# Antibody Fv mutants against a putative anti-sigma-factor antagonist

The target was a protein of the putative anti-sigma-factor antagonist family, from Alphaproteobacteria.

Target sequence: MSITLSVQSAGNVATVVVRGALTSDTQTAFKQQVEPVLSNPSVSKIKLDFSGLQSIEAASSGMLMFLSATAKSKNKSLGVSNANQQVLAVMHKANLGKVLEIA

Starting Fv (H: marks heavy-chain and L: light-chain residues, numbered sequentially along each chain; target residues have no prefix): VH: QVQLVQSGAEVKKPGSSVKVSCKASGYISSLELINWVRQAPGQGLEWMGWIFLAFGFTYYNPKFKGRVTITADKSTSTAYMELSSLRSEDTAVYYCARGNLGDDDFYWGQGTTVTVSS VL: DIVMTQSPDSLAVSLGERATINCRSSQSLLDSFGYNDLEWYQQKPGQPPKLLIYKASNRASGVPDRFSGSGSGTDFTLTISSLQAEDVAVYYCFHDGPFTLTFGGGTKVEIK

The predicted pose of the binder on its target:
Amino acid sequence: MSITLSVQSAGNVATVVVRGALTSDTQTAFKQQVEPVLSNPSVSKIKLDFSGLQSIEAASSGMLMFLSATAKSKNKSLGVSNANQQVLAVMHKANLGKVLEIA
Amino acid sequence: QVQLVQSGAEVKKPGSSVKVSCKASGYISSLELINWVRQAPGQGLEWMGWIFLAFGFTYYNPKFKGRVTITADKSTSTAYMELSSLRSEDTAVYYCARGNLGDDDFYWGQGTTVTVSS
Amino acid sequence: DIVMTQSPDSLAVSLGERATINCRSSQSLLDSFGYNDLEWYQQKPGQPPKLLIYKASNRASGVPDRFSGSGSGTDFTLTISSLQAEDVAVYYCFHDGPFTLTFGGGTKVEIK
């Protein structure tokens, strides 16, 4: 299983469309593909579009917390939209609603 | 059963550093966060920072940025907090507090008294 | 940054009477799932804090029924319905926020 990201920018908002699965095997590739968006000085808001994300392992939910902390340190917000029922259940159990804007 | 045991009391001179350890017994999950909180005499609780044990990621209260370093050694299940350039107002009890991502409570260490005096 | 303001700073209550402690945050504490990320802690001298209430209104395991939490958004209340001698302590509201842990200033509860 792989993970791929495509980035769409509109002003200071970057929408990152995520496809595949977030697992212990894919989380490094996920982090590496998000890092350029986090480092972009023109971006102040990052929206992760999970419409193509089929699943997330519970152990990988910490990667989302890490990315949210990194965004905060760079004065950016990080949110998630269009997560499916399985992904939302994992995010709910990990209390990620306190660190992510979830829609 | 997880227990947190902290290192013993320290007396330090101004301008020096202190490094407090916090050893966890039992299983350490990939979701573990170790927080450091201090309490000066007669004062409230003040959060200093955390480390996300599985990834080694840290986040610091901006008040302490530049003076606090939080580290961990997974092989010994021990977290460390080092506070540099000590001043008399750093005299406090320092607590570590463990919680997994998603937990509603923390397991607290017993506290480590640090006294900064000449 | 979120500021947590407790009132009163101290409170003297007769045994068996109700104690009420208020906490106000500078911003809403509702998270993306609609939970109020507010907790109440009890701290006795020489001890670490002990969790009483989480998510504004849920009692932690082993906490007596006389403790209850209420409120939402920015205004929260801890109530001790019938004060007992062992309830003499300092009480803190606490926000486990999106990267920072923010404590209220504390409320000292004493027997009148």

All structures and effects on binding described here were computed, and none was measured.

## H:Gly102Ser

Serine in place of H:Gly102, in CDR-H3, was predicted to be neutral. The glycine backbone had formed a hydrogen bond with Asn95, whereas the serine bonded to the backbone of Lys93. Elsewhere, H:Ser30 came to rest against Ala59. Trading one polar contact for another probably left little net gain, and the starting design remained the baseline.

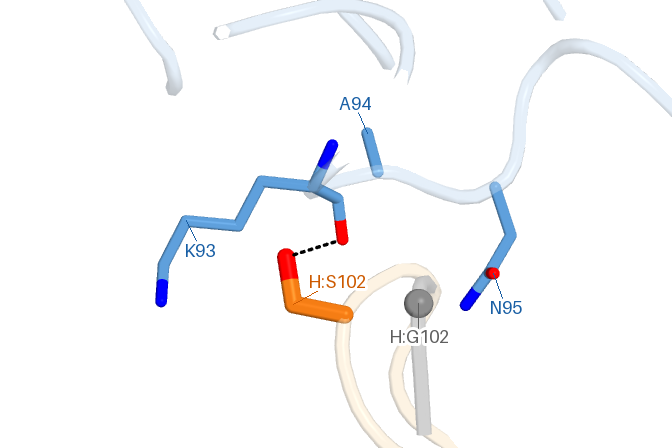
H:Gly102Ser beside Lys93, Ala94 and Asn95, with the old side chain in gray, the new one in orange and target residues in blue. Each close-up shows one of several predicted models, with close polar atoms joined by dashes; a bond that most other predictions lack is treated as absent in the text.

## L:Phe33Val

The CDR-L1 change L:Phe33Val was predicted to be deleterious. The phenylalanine had lain against Met91, His92, Gly97 and Ile102, a largely nonpolar patch suited to a broad ring. The mutant could not be placed on the target with confidence, so its contacts were unknown. A short, branched valine may have been unable to span the patch. Phenylalanine was kept.

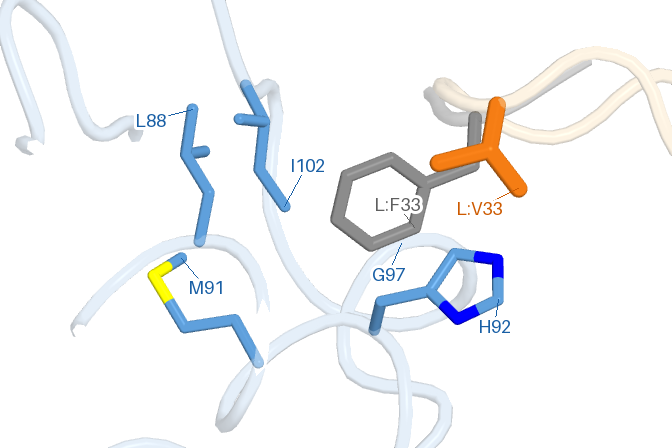
L:Phe33Val superimposed on the baseline pose, with Leu88, Met91, His92, Gly97 and Ile102.

## H:Leu31Trp

Tryptophan at H:Leu31, in CDR-H1, was predicted to be tolerated, with no advantage. The leucine had only grazed Ala58, Ala59, Ser61 and Gly62. The larger indole hydrogen-bonded to the Ala59 backbone and covered Gly62, Met63 and Phe66.

Its neighbors also rearranged: H:Phe52 moved from Gly62 to Phe66, H:Phe55 lost Gly62, and H:Trp50 lost Met65. The gains and losses may have canceled, and the change was not carried forward.

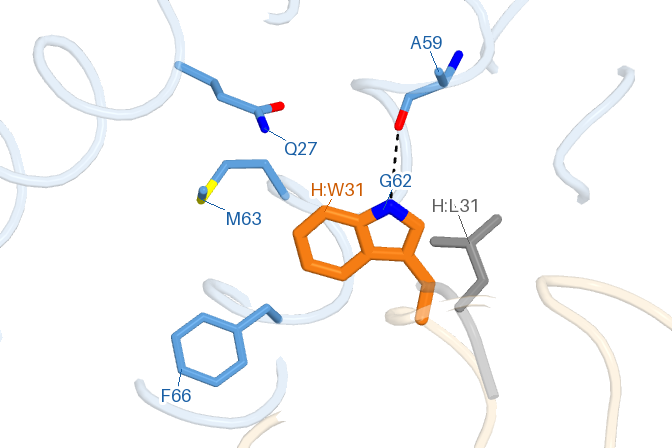
H:Leu31Trp with Ala59, Gly62, Met63 and Phe66, the baseline overlaid on the mutant's pose.

## L:Asp31Ile

Replacing L:Asp31 in CDR-L1 with isoleucine was predicted to be severely damaging. The aspartate had sat against Gly97 and Lys98, and no reliable pose emerged for the mutant. A small acidic side chain plausibly suited the nearby lysine or supported the shape of the loop, roles that a branched hydrocarbon would fill poorly. The baseline stayed as it was.

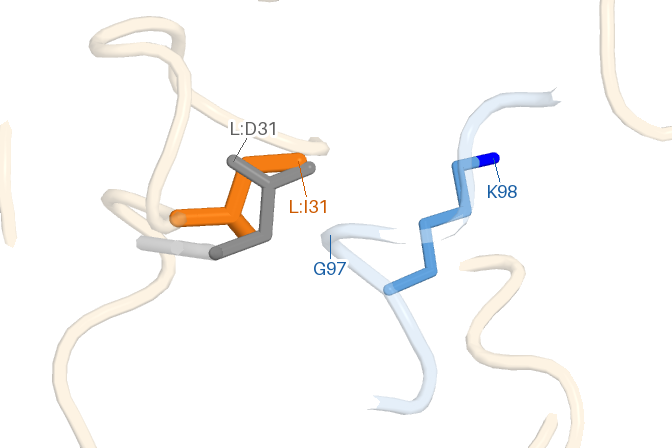
L:Asp31Ile next to Gly97 and Lys98.

## H:Phe52Leu and H:Phe55Tyr

Together, the CDR-H2 changes H:Phe52Leu and H:Phe55Tyr were predicted to be harmless but no improvement. H:Phe52 had rested on Gly62, while the leucine only brushed Gly62, Met65 and Phe66. The tyrosine retained the old ring's contacts with Gly62 and Met63 and added a hydrogen bond to the Met63 backbone. A helical glycine leaves room for a flat ring to approach, which may explain why either aromatic residue fitted at H:55. The pair was not adopted.

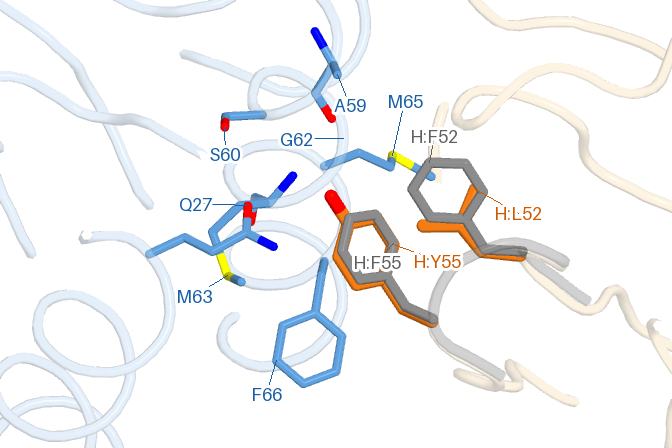
H:Phe52Leu and H:Phe55Tyr near Gly62, Met63, Met65 and Phe66.

## H:Phe52Leu and L:Pro98Ile

Combining H:Phe52Leu with L:Pro98Ile, in CDR-L3, was predicted to be strongly beneficial. The proline had touched Val99 alone, but isoleucine reached Met65, Lys98 and Val99. At H:52, contact shifted from Gly62 to Phe66. The salt bridge from L:Asp96 to Lys98 was lost, as was the contact of L:Phe99 with Ser68.

Better filling of the nonpolar surface between Met65 and Val99 was a plausible source of the gain. However, neither change was tested alone, so the credit belonged to the pair. Both entered the new baseline.

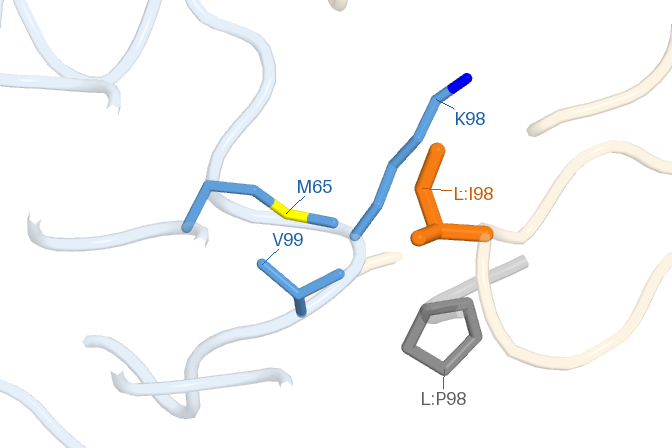
L:Pro98Ile with Met65, Lys98 and Val99.

## L:Phe33Arg

Arginine at L:Phe33 was predicted to be very harmful. In the baseline, the ring contacted Leu88, Met91, His92, Gly97 and Ile102. The arginine found no stable partner, and the Fv shifted on the target. H:Leu52 slid from Phe66 to Gly62, H:Phe55 lost Phe66, and H:Phe57 lost Ala69. A charged group was probably a poor match for this hydrophobic patch, and the mutant was discarded.

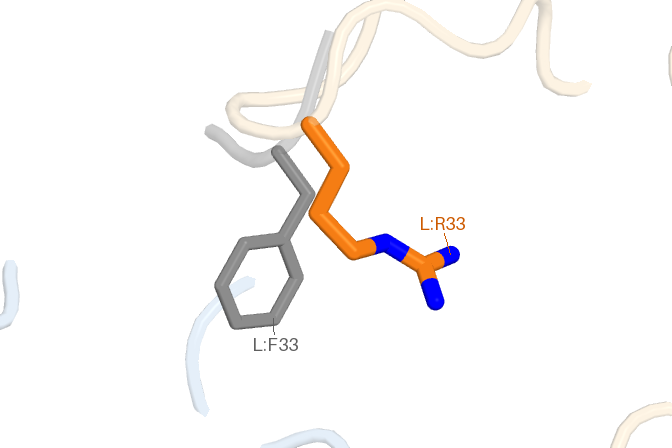
L:Phe33Arg with the baseline overlaid on the mutant's pose and no target residue near enough to draw.

## H:Phe57Leu

A neutral effect was predicted for H:Phe57Leu in CDR-H2. Phenylalanine had lain along a target helix, against Phe66, Ala69 and Thr70. Leucine held the first two and gave up Thr70, suggesting that this site did not require an aromatic ring. The baseline retained phenylalanine.

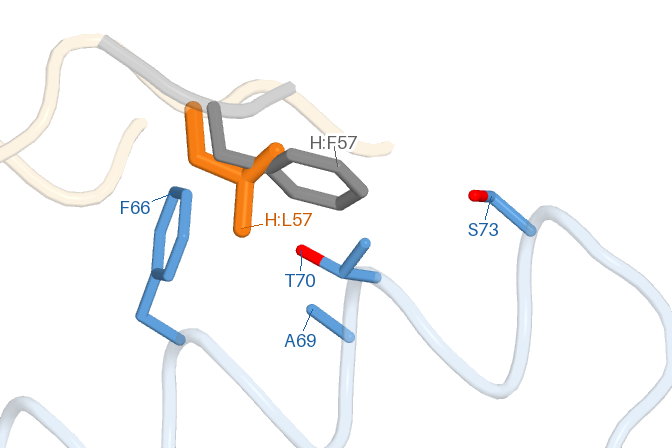
H:Phe57Leu alongside Phe66, Ala69, Thr70 and Ser73.

## H:Phe55Met and L:Phe33Tyr

The mutant carrying H:Phe55Met and L:Phe33Tyr was predicted to be highly deleterious. Methionine kept Gly62 and Met63 but lost Phe66. Tyrosine hydrogen-bonded to the backbones of Met91, His92 and Gly97 and lay against His92, Asn95, Gly97 and Ile102, without the former nonpolar contacts to Leu88 and Met91.

Elsewhere, H:Tyr59 gained Ala69 and L:Phe99 regained Ser68, while H:Leu52 lost Phe66. The hydrogen bonds from H:Ser30 to Ala59 and from L:Tyr35 to His92 also disappeared. The new polar bonds apparently did not make up for these losses, although the damage could not be assigned to either change alone. Neither was kept.

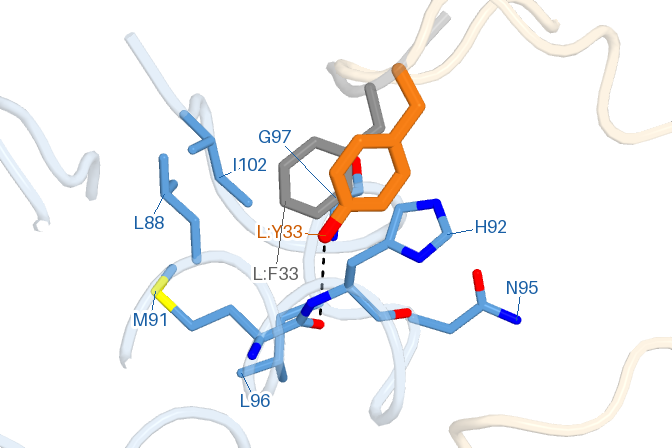
L:Phe33Tyr among Leu88, Met91, His92, Asn95, Gly97 and Ile102.

## H:Gly102Asn

Asparagine at H:Gly102 was predicted to be tolerated. Glycine had made only glancing contact with Lys93 and Asn95, and the new amide hydrogen-bonded to the Ala94 backbone. As with serine, a bond from this position brought no evident advantage, perhaps because it merely replaced bonds to water. Glycine stayed.

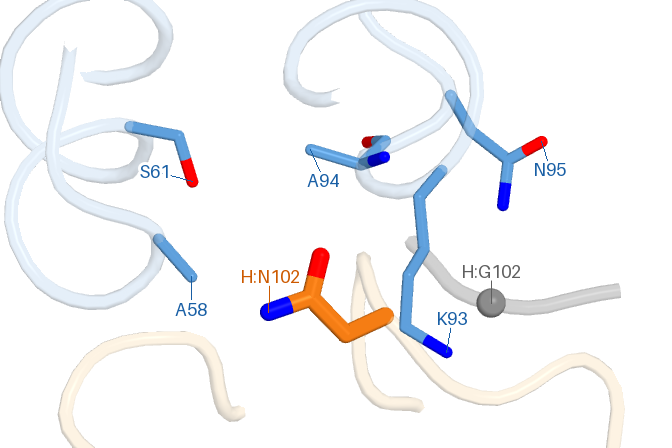
H:Gly102Asn with Ala58, Ser61, Lys93, Ala94 and Asn95.

## L:Tyr35Asp

In CDR-L1, L:Tyr35Asp was predicted to be advantageous. The tyrosine had both leaned on His92 and hydrogen-bonded to it, and aspartate preserved just the hydrogen bond. The contacts alone did not explain the gain. A compact carboxylate may have been a better partner for histidine, on a surface that also carried Lys93 and Lys98. This mutant became the baseline.

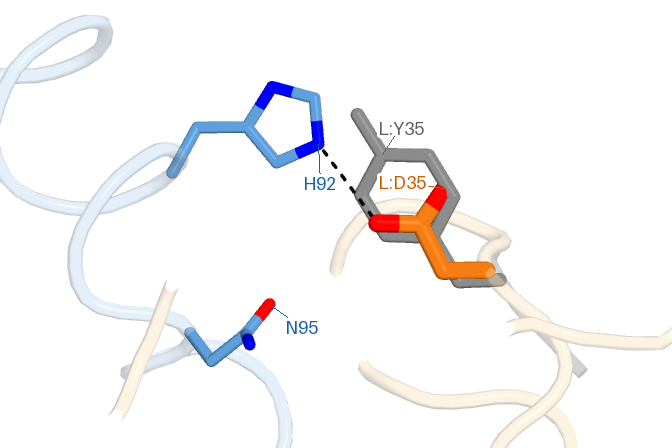
L:Tyr35Asp beside His92 and Asn95.

## H:Phe55Tyr and L:Asp96Asn

Pairing H:Phe55Tyr with the CDR-L3 change L:Asp96Asn was predicted to be neutral. Tyrosine kept the contacts with Gly62, Met63 and Phe66 and again bonded to the Met63 backbone. Asparagine, like aspartate, used its own backbone to bond to Lys98, which may be why the charge seemed dispensable. H:Phe57 gained Ser73, whereas H:Ser30 lost its bond to Ala59 and H:Leu101 lost contact with Ala94. The baseline was unchanged.

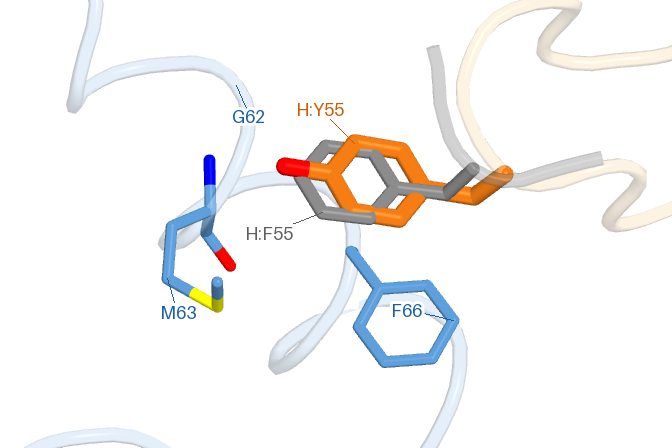
H:Phe55Tyr with Gly62, Met63 and Phe66.

## H:Phe55Asn and H:Gly102Gln

H:Phe55Asn together with H:Gly102Gln was predicted to be severely damaging. Asparagine touched only Phe66, giving up the ring's contacts with Gly62 and Met63. Where glycine had skimmed Lys93, Ala94 and Asn95, glutamine reached across to bond with Ser61 and rest on Gly62.

L:Ser32 gained a bond to the Ile102 backbone, and L:Asp37 formed a salt bridge with Lys98. Against that, H:Ser30 lost Ala59, H:Leu101 lost Ala94, and L:Ile98 lost Met65. Reduced hydrophobic contact was a likely cause, but either change could have been responsible. Both were dropped.

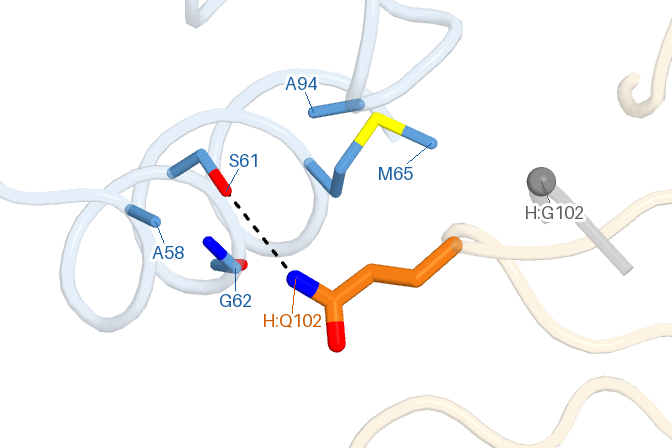
H:Gly102Gln with Ser61, Gly62, Met65 and Ala94, the baseline overlaid on the mutant's pose.

## H:Phe55Tyr and H:Gly102Ser

The combination of H:Phe55Tyr and H:Gly102Ser was predicted to be harmless, without being helpful. Tyrosine once more preserved the ring's contacts and added a bond to the Met63 backbone. Serine remained at the fringe of Lys93 and Asn95, much as glycine had. The interface appeared largely undisturbed, and neither change was taken forward.

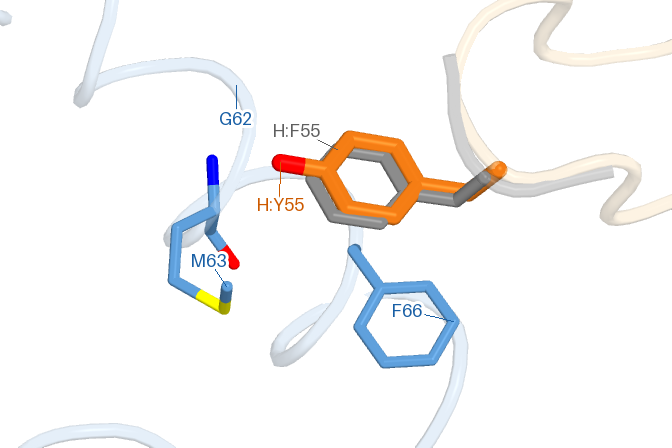
H:Phe55Tyr facing Gly62, Met63 and Phe66.

## H:Ser30Ala and L:Asp31Gly

A very harmful effect was predicted for H:Ser30Ala, in CDR-H1, combined with L:Asp31Gly. Alanine lost the serine's hydrogen bond to the Ala59 backbone and made no lasting contact. Glycine scarcely reached Gly97, against which the aspartate had rested. The adjacent L:Ser32 lost a bond to the Gly97 backbone and gained one to that of Ile102, and H:Leu101 lost Ala94.

The H:Ser30 bond had also vanished in a neutral mutant, so a loosened CDR-L1 seemed the likelier cause, although the two changes were not separated. The baseline was retained.

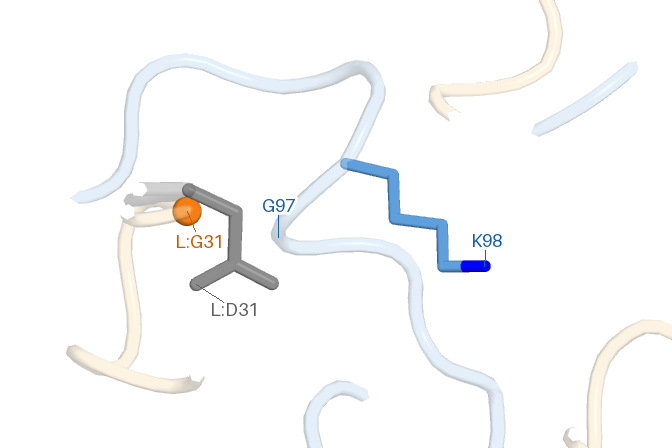
L:Asp31Gly next to Gly97 and Lys98.

## The final design: H:Phe52Leu, L:Tyr35Asp and L:Pro98Ile

The best design carried H:Phe52Leu, L:Tyr35Asp and L:Pro98Ile. Together they were predicted to be strongly beneficial relative to the start, and the interface was modelled with confidence.

Final Fv: VH: QVQLVQSGAEVKKPGSSVKVSCKASGYISSLELINWVRQAPGQGLEWMGWILLAFGFTYYNPKFKGRVTITADKSTSTAYMELSSLRSEDTAVYYCARGNLGDDDFYWGQGTTVTVSS VL: DIVMTQSPDSLAVSLGERATINCRSSQSLLDSFGDNDLEWYQQKPGQPPKLLIYKASNRASGVPDRFSGSGSGTDFTLTISSLQAEDVAVYYCFHDGIFTLTFGGGTKVEIK

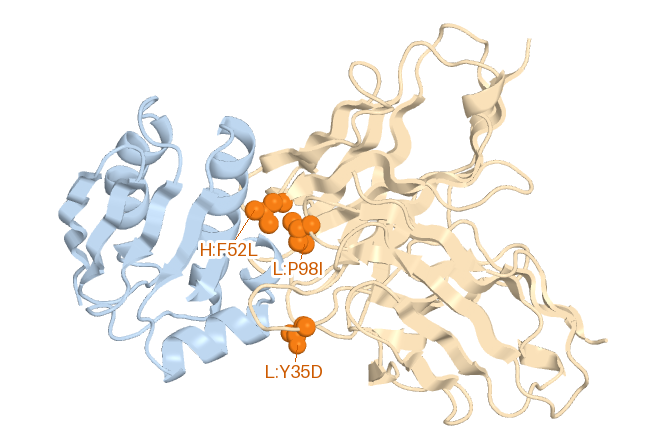
The final complex, with the target in pale blue, the Fv in pale orange and the side chains that differ from the start as orange spheres.

On the light chain, the predictions favored phenylalanine at L:33, seated against Leu88, Met91, His92, Gly97 and Ile102. Small polar residues surrounded it: aspartate at L:31 beside Gly97, serine at L:32 bonding to the target backbone, and aspartate in preference to tyrosine at L:35 facing His92. In CDR-L3, isoleucine at L:98, favored together with leucine at H:52, linked Met65 to Val99, next to the untested L:Phe99.

On the heavy chain, they favored hydrophobic cover for the helix from Gly62 to Thr70, with phenylalanine or tyrosine at H:55 and phenylalanine or leucine at H:57. Glycine, serine and asparagine all served at H:102, and extra hydrogen bonds to the target backbone offered little by themselves.

The predictions argued against valine or arginine at L:33 and isoleucine at L:31. Three pairs were also disfavored, with the individual effects unresolved: H:Phe55Met with L:Phe33Tyr, H:Phe55Asn with H:Gly102Gln, and H:Ser30Ala with L:Asp31Gly.